Recognition of KdsD by a 65-residue minibinder

An arginine marks the binding site on arabinose 5-phosphate isomerase KdsD, standing in a loop between a largely nonpolar helical face and a set of β-strands. The structures described here, and every effect on binding, come from computational prediction rather than measurement.

Target sequence: MKTLKQILDSKGGVLATVAPDDSVFKALQVMAERNVGAVLVVDQNRLLGIFSERDYARKVSLLDKSSRDTQVCEIMSNKVLYVTPDQTVDECMAIMTERHFRHLPVLNEQHELLGIVSIGDVVKETISEQQFIIQQMEKYIAG

Starting binder sequence: GPPSSASSFARSAEARRLARQLAELVEYRRRRGLTRTARLLSELLALFTSEDGGDYDDFAAEEEQ

Predicted complex (target, then binder):
């Protein structure tokens, strides 16, 4: 059974992050550069919140606020459900299905951001693990 | 949403392949009488293939009206 740390180690990639006092405009630039719909708000490696295109539309654009004059910490989502690197893929799958989330940040005991696990990562690992077991059983039986 | 690029199309094709493989795994467990675990994987499949949220990434944030 793989841990979430092992999943993060195998997937690689650079996280899309901004500082809490960065402007909304900066956050939008990062989203565009990284081709993602959300950025993580991080201070000294600690996760403070999440800012998304949905937040922009609802909390900035519709309220006629300036993206250059608004800081992400003013409008970010700061109640964030997370998982830990020692948790297993099965535990992560249970949380995703129960709570209906497709992405979960992985934080260590110091609340430092280690990465993001997606539902795609969980699906890939679940399939790979089960297919390997089935293939070993088929080889053993078939001879 | 409408298709926008070759990268988007390739990701969609991989997503469909994974969904098919997961569905086969659900059926395999049902045929073996593993009803509880088949149900859990079926719930994962439903979430993975859901079109809820469109093109936006949903993070685990409590965002309430």
């Amino acid at each position: 059974m793989k841990t979430l740390k092992q999943i993060l180690d195998s997937k690689g990639g650079v996280l899309a992050t901004v500082a809490p006092d960065d402007s909304v405009f900066k956050a939008l630039q990062v989203m565009a550069e990284r081709n993602v719909g959300a950025v993580l708000v991080v201070d000294q490696n600690r996760l403070l919140g999440i800012f998304s295109e949905r937040d922009y539309a609802r909390k900035v654009s519709l309220l006629d606020k300036s993206s250059r004059d608004t800081q992400v910490c003013e409008i970010m989502s700061n109640k964030v459900l997370y998982v830990t690197p020692d948790q297993t893929v099965d535990e992560c799958m249970a949380i995703m299905t129960e709570r209906h989330f497709r992405h979960l940040p992985v934080l260590n005991e110091q609340h430092e951001l280690l990465g993001i696990v997606s539902i795609g990562d969980v699906v890939k690992e679940t399939i790979s693990e089960q297919q390997f077991i089935i293939q070993q059983m088929e080889k053993y039986i078939a001879g | 949403g409408p298709p926008s690029s070759a990268s988007s199309f390739a990701r969609s094709a991989e997503a469909r392949r994974l969904a098919r493989q997961l569905a086969e795994l659900v059926e395999y467990r049902r045929r073996r009488g593993l009803t509880r675990t088949a149900r859990l994987l079926s719930e994962l499949l439903a979430l993975f293939t859901s079109e809820d949220g469109g093109d936006y990434d949903d993070f685990a944030a409590e965002e309430e009206q």

The starting binder meets that arginine, Arg102, with hydrogen bonds from its own Leu47 and Ser50. Its first helix lays Leu18, Leu22, Leu25 and Tyr28 along the target helix running from Val123 to Ile134. Its second helix sets Leu44, Leu47 and Phe48 around target Ile119, and an acidic tail reaches across the strands. Each variant is made from and compared with the reference, meaning the best design so far.

1. Thr37Leu, in the binder's second helix, is favored by the calculation. The threonine has no lasting partner, while the leucine grazes target Gln130, and binder Leu25 gains a contact with target Ile127. So light a touch hardly explains the result, though leucine's greater helix propensity may help to settle the binder's fold. This variant becomes the reference.

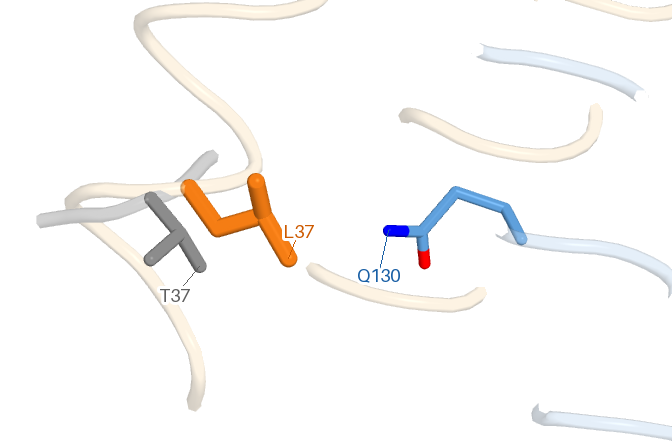
Thr37Leu beside target Gln130, with the old side chain in gray, the new one in orange and the target in blue. Here and below, any dashes link polar atoms that lie close in one sampled model; the description keeps to bonds found in a majority of the models.

2. Ser50Tyr, in the loop after the second helix, is predicted to be tolerated, without gain. The serine hydrogen-bonds to target Arg102; the tyrosine holds it through a backbone hydrogen bond and also lies against it. Binder Leu44 additionally reaches target Thr126. Aromatic rings often pair well with arginine, but no advantage emerges here, and Ser50 stays.

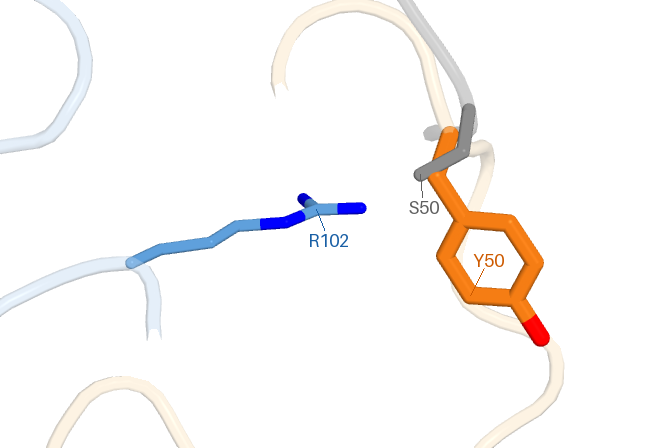
Ser50Tyr with target Arg102.

3. Ser7Arg, early in the first helix, leaves the prediction essentially unchanged. Neither residue keeps a steady contact with KdsD, so the added positive charge apparently finds nothing to act on. The mutation is not retained.

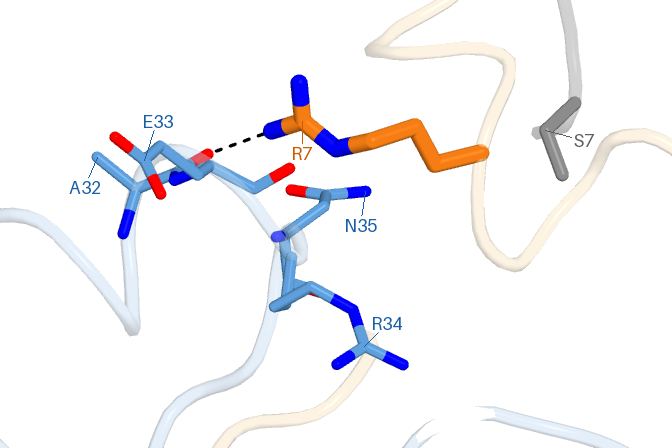
Ser7Arg with target Ala32, Glu33, Arg34 and Asn35, the old binder overlaid on the new pose.

4. Leu25Phe, in the first helix, is disfavored by the calculation. Leucine rests on target Ile127 and Gln130. The ring keeps both and extends to Gln131 and Ile134, while binder Leu40 meets target Met93. Contacts alone therefore do not explain the loss; a rigid, bulky ring may suit the spacing between the helices less well than leucine. The reference keeps Leu25.

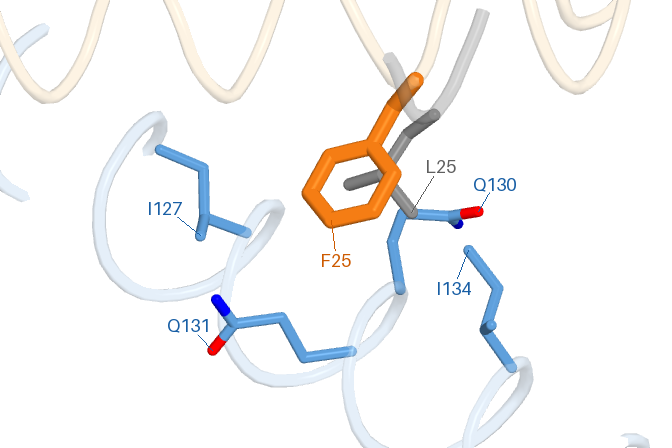
Leu25Phe among target Ile127, Gln130, Gln131 and Ile134.

5. Tyr56Asp, in the tail, is neutral in the calculation. In the current reference the tyrosine has no stable hold on the target, and the aspartate acquires none, which probably explains why so sharp a change in chemistry matters so little. Binder Leu40 again picks up target Met93. Tyr56 remains.

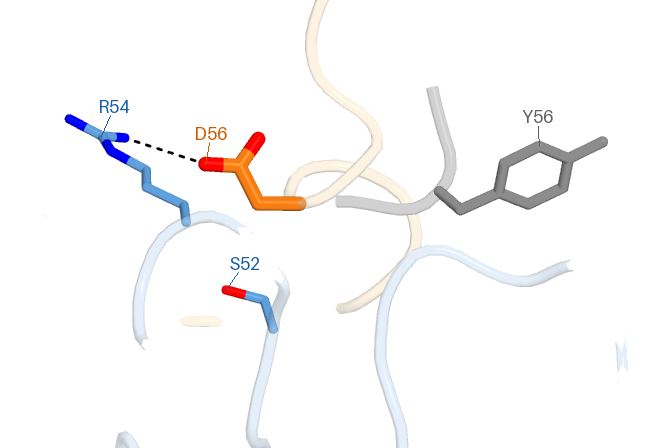
Tyr56Asp with target Ser52 and Arg54, the old binder overlaid on the new pose.

6. Leu25Ser in the first helix, together with Glu51Gln in the loop after the second, is predicted to be severely damaging. Serine hydrogen-bonds to target Gln130 but gives up leucine's packing against that residue and Ile127. Position 51 only brushes target Arg102 in either form, and binder Glu62 gains contact with target Phe101. Lost nonpolar packing at position 25 is the likelier cause, although the two mutations are not tested separately. Both are discarded.

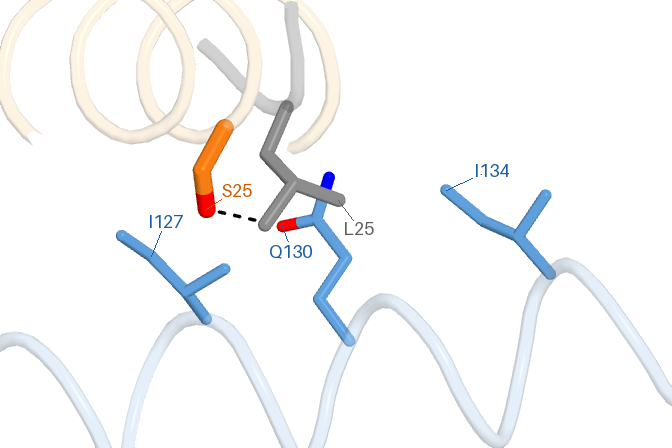
Leu25Ser with target Ile127, Gln130 and Ile134.

7. With Ala61Val, in the tail, the calculation registers no real difference. Alanine skims target Ile50, Ser77 and Lys79, whereas the larger valine sits more firmly against Ile50 and Ser77. Closer packing so near the end of the chain seems to be worth little, and the reference stands.

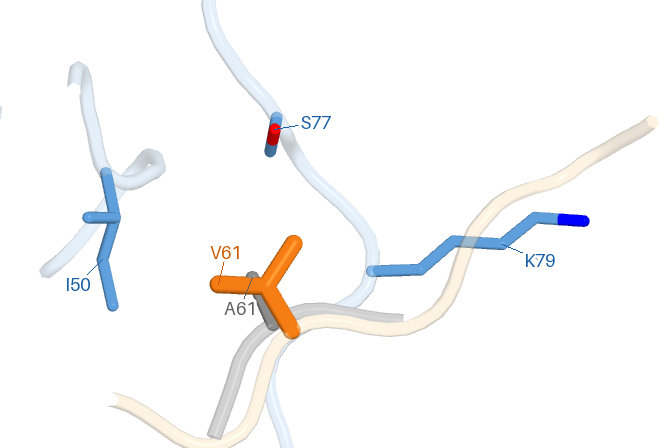
Ala61Val near target Ile50, Ser77 and Lys79.

8. Glu63Asp, near the tip of the tail, is neither favored nor disfavored. The glutamate has no regular partner, and the shorter aspartate, which preserves the charge, makes only glancing contact with target Ser77. A main-chain hydrogen bond also appears between binder Asp58 and target His103, without evident benefit. Glu63 is kept.

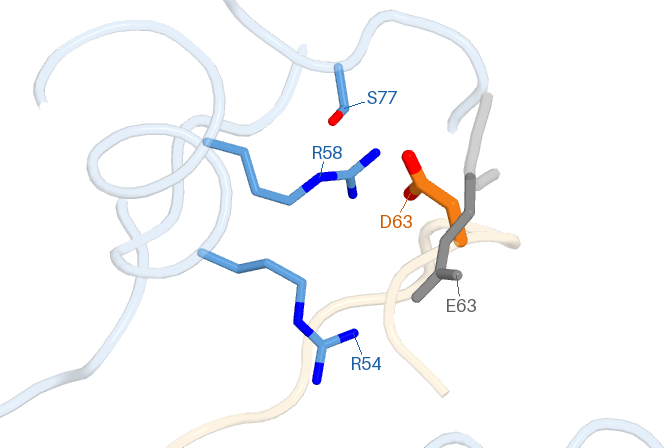
Glu63Asp with target Arg54, Arg58 and Ser77.

9. Glu63Arg reverses the charge at the same position and is predicted to be tolerated. An unengaged glutamate gives way to an arginine close to the like charge of target Arg54. Repulsion might be expected, but a mobile, solvated chain end could soften it, which would fit the indifference to aspartate as well. The reference is unchanged.

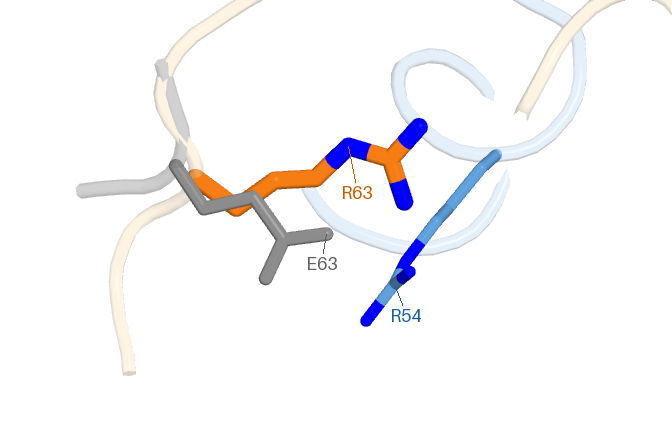
Glu63Arg beside target Arg54.

10. Arg29His, in the first helix, is predicted to be advantageous. Both residues hydrogen-bond to target Gln130, so the contacts offer no clear explanation. One possibility is that the compact histidine supplies the bond at a smaller cost in flexibility than the long arginine. His29 joins Leu37 in the new reference.

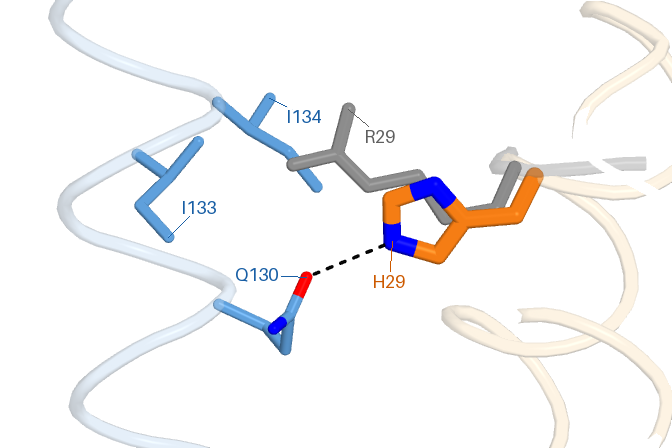
Arg29His with target Gln130, Ile133 and Ile134.

11. Gly53Ser and Glu62Ile, both in the tail, together make no appreciable difference to the prediction. Position 53 stays clear of the target. Isoleucine preserves the glutamate's main-chain hydrogen bond to target Lys79 and adds packing against Lys79 and Leu81. A bond between backbones needs no particular side chain, which may account for the tolerance. Neither mutation is carried forward.

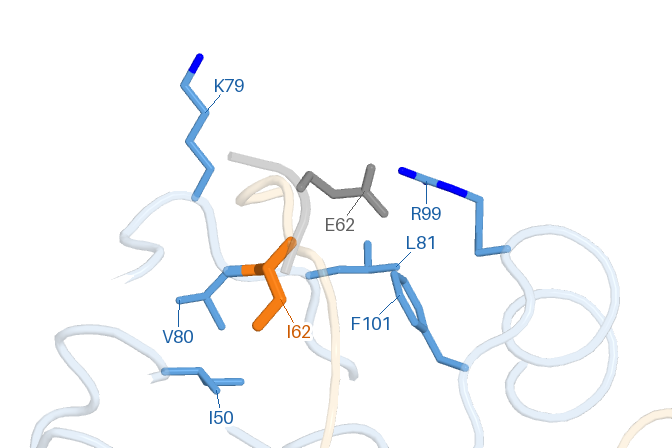
Glu62Ile among target residues including Lys79, Val80, Leu81 and Phe101.

12. Ala61His, in the tail, comes out level with the reference in the calculation. Alanine's faint contacts with target Ser77 and Lys79 are exchanged for an equally faint one with Arg54. One marginal interaction seems to replace another, and alanine stays.

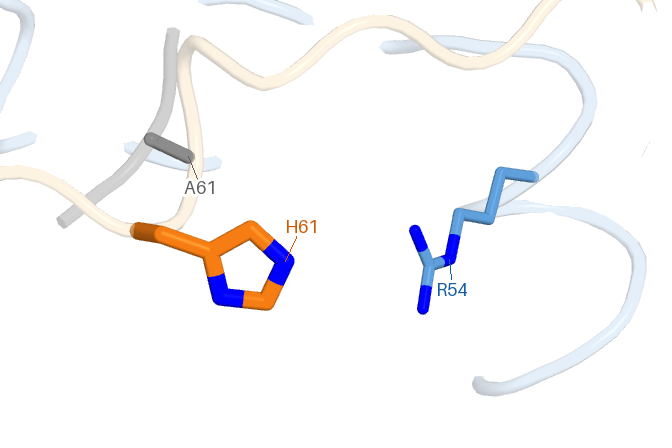
Ala61His with target Arg54, the old binder overlaid on the new pose.

13. Gly54Pro, early in the tail, is predicted to be neutral. Neither residue engages the target steadily. Proline restricts the backbone far more than glycine, so the modelled complex appears not to depend on unusual flexibility here. Gly54 is retained.

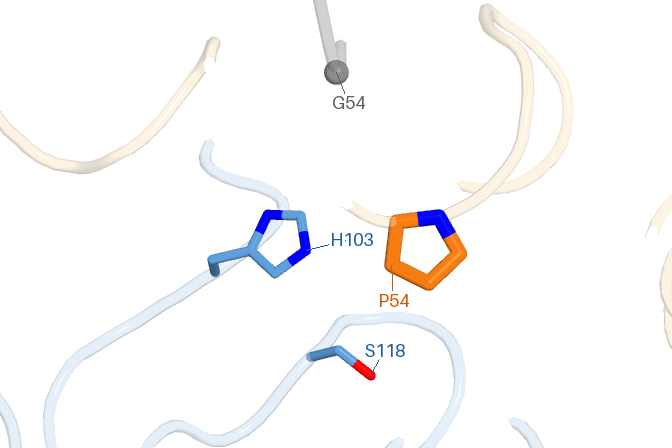
Gly54Pro with target His103 and Ser118, the old binder overlaid on the new pose.

14. Leu22Phe in the first helix and Ala61Ile in the tail are disfavored as a pair by the calculation. The phenylalanine keeps leucine's contacts with target Val123 and Ile127 and adds Thr126. The isoleucine settles against target Ser77, where alanine only skims Ser77 and Lys79. Meanwhile binder Leu44 loses target Val122, and binder Leu40 comes to rest on target Thr97. Since valine and histidine are tolerated at position 61, the ring is the likelier cause, perhaps by crowding the second helix, but no variant isolates it. Both mutations are dropped.

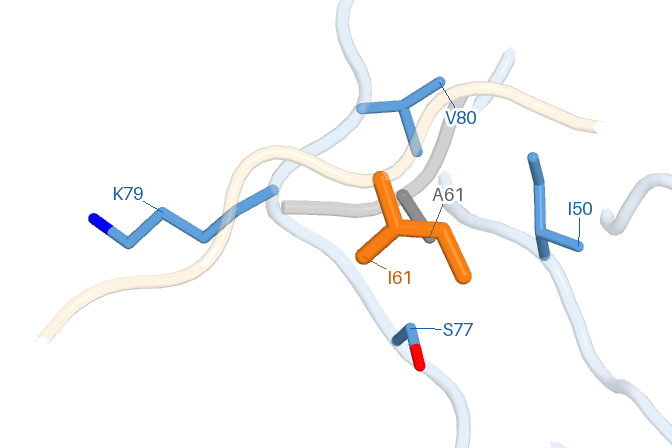
Ala61Ile with target Ile50, Ser77, Lys79 and Val80.

15. For Glu62Leu, in the tail, the predicted effect is negligible. The main-chain hydrogen bond to target Lys79 persists, and leucine adds contacts with Lys79, Leu81 and Phe101. As in the variant with isoleucine here, covering this patch brings no computed advantage, and the reference keeps its glutamate.

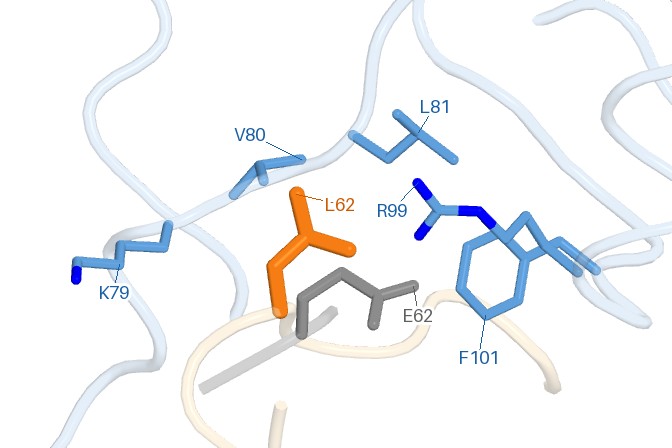
Glu62Leu with target Lys79, Val80, Leu81, Arg99 and Phe101.

16. Leu40Arg in the second helix and Phe59Ile in the tail are favored as a pair by the calculation. Binder position 40 remains peripheral, trading a light touch on target Thr97 for light touches on Met93 and Ala94. Ile59 keeps the ring's contacts with target Ile50, His103 and Ile116 but no longer reaches the target's Leu40. The pose shifts: binder Leu47 gains target Thr97, and binder Tyr56 now lies against target Ile50 and Val80. The benefit may come from this reseating, and cannot be assigned to either mutation alone. Both enter the reference.

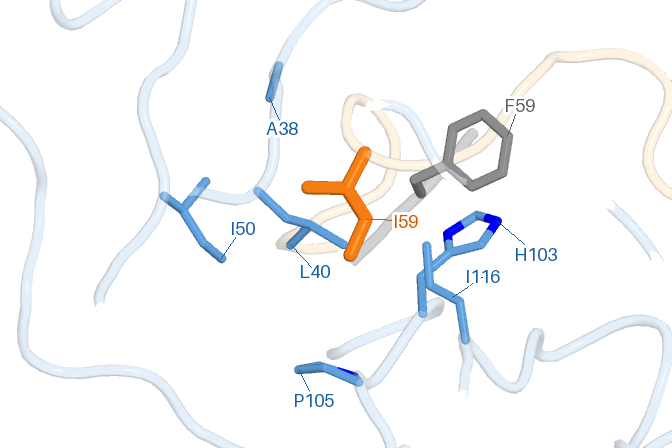
Phe59Ile with target Ala38, Leu40, Ile50, His103, Pro105 and Ile116, the old binder overlaid on the new pose.

17. Tyr28Phe in the first helix and Ile59Leu in the tail are predicted to be tolerated, with no net change. Either ring rests on target Ile134, suggesting that the hydroxyl is dispensable. Leu59 retains target Ile50 and Ile116, loses His103, and reaches the target's Ala38 and Leu40, so this nonpolar patch seems to accept either isomer. Neither mutation is adopted.

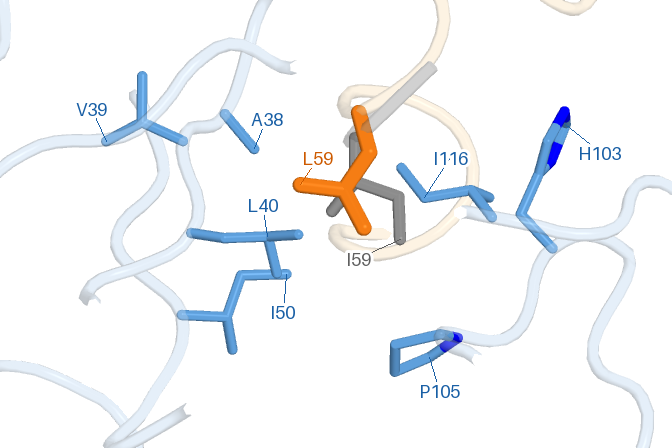
Ile59Leu among target residues including Ala38, Leu40, Ile50, His103 and Ile116.

The best design overall is variant 16, which carries Arg29His, Thr37Leu, Leu40Arg and Phe59Ile. The calculation strongly favors it over the starting binder and predicts its interface with confidence.

Final binder sequence: GPPSSASSFARSAEARRLARQLAELVEYHRRRGLTRLARRLSELLALFTSEDGGDYDDIAAEEEQ

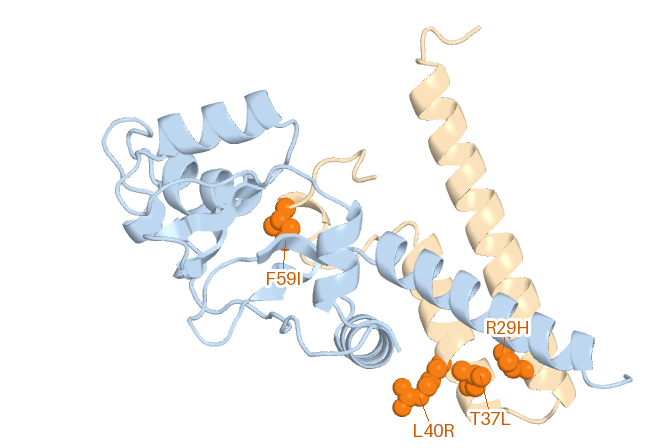
The whole final complex, with the target in pale blue, the binder in pale orange and the side chains that differ from the start as orange spheres.

On the helical face of KdsD, the predictions favor a leucine-rich surface. Binder Leu18, Leu22 and Leu25 converge on target Ile127, while binder Leu44 and Phe48 cover target Ile119 and Val123. Binder Leu47 spans target Met96, Thr97 and His100 and forms a backbone hydrogen bond to Arg102. At the edge, an aromatic ring at binder position 28 suits target Ile134. Near target Gln130, histidine is preferred to arginine as the hydrogen-bond partner at position 29, and leucine to threonine at position 37.

Across the strands, the favored tail combines nonpolar anchors with polar pairing. Binder Tyr56 lies among target Ile50, Val80, Leu81 and Phe101, and a branched aliphatic residue at position 59, favored in company with binder Arg40, covers target Ile50 and Ile116. Binder Asp57 forms a salt bridge with target Arg102. Main-chain hydrogen bonds join binder Asp55 to target His100 and Arg102, and binder Asp58 to target Gly37 and Ala38. The roles of these aspartates, like those of Leu18, Leu44, Leu47 and Phe48, rest on the modelled structure alone.

The predictions argue against phenylalanine at binder position 25 and, on the less direct evidence of paired mutations, against serine there or phenylalanine at position 22. Extra bulk or altered charge at positions 61 to 63 brings no computed gain. Where the first helix meets target Ile127, they favor keeping side chains of leucine's size and nonpolar character.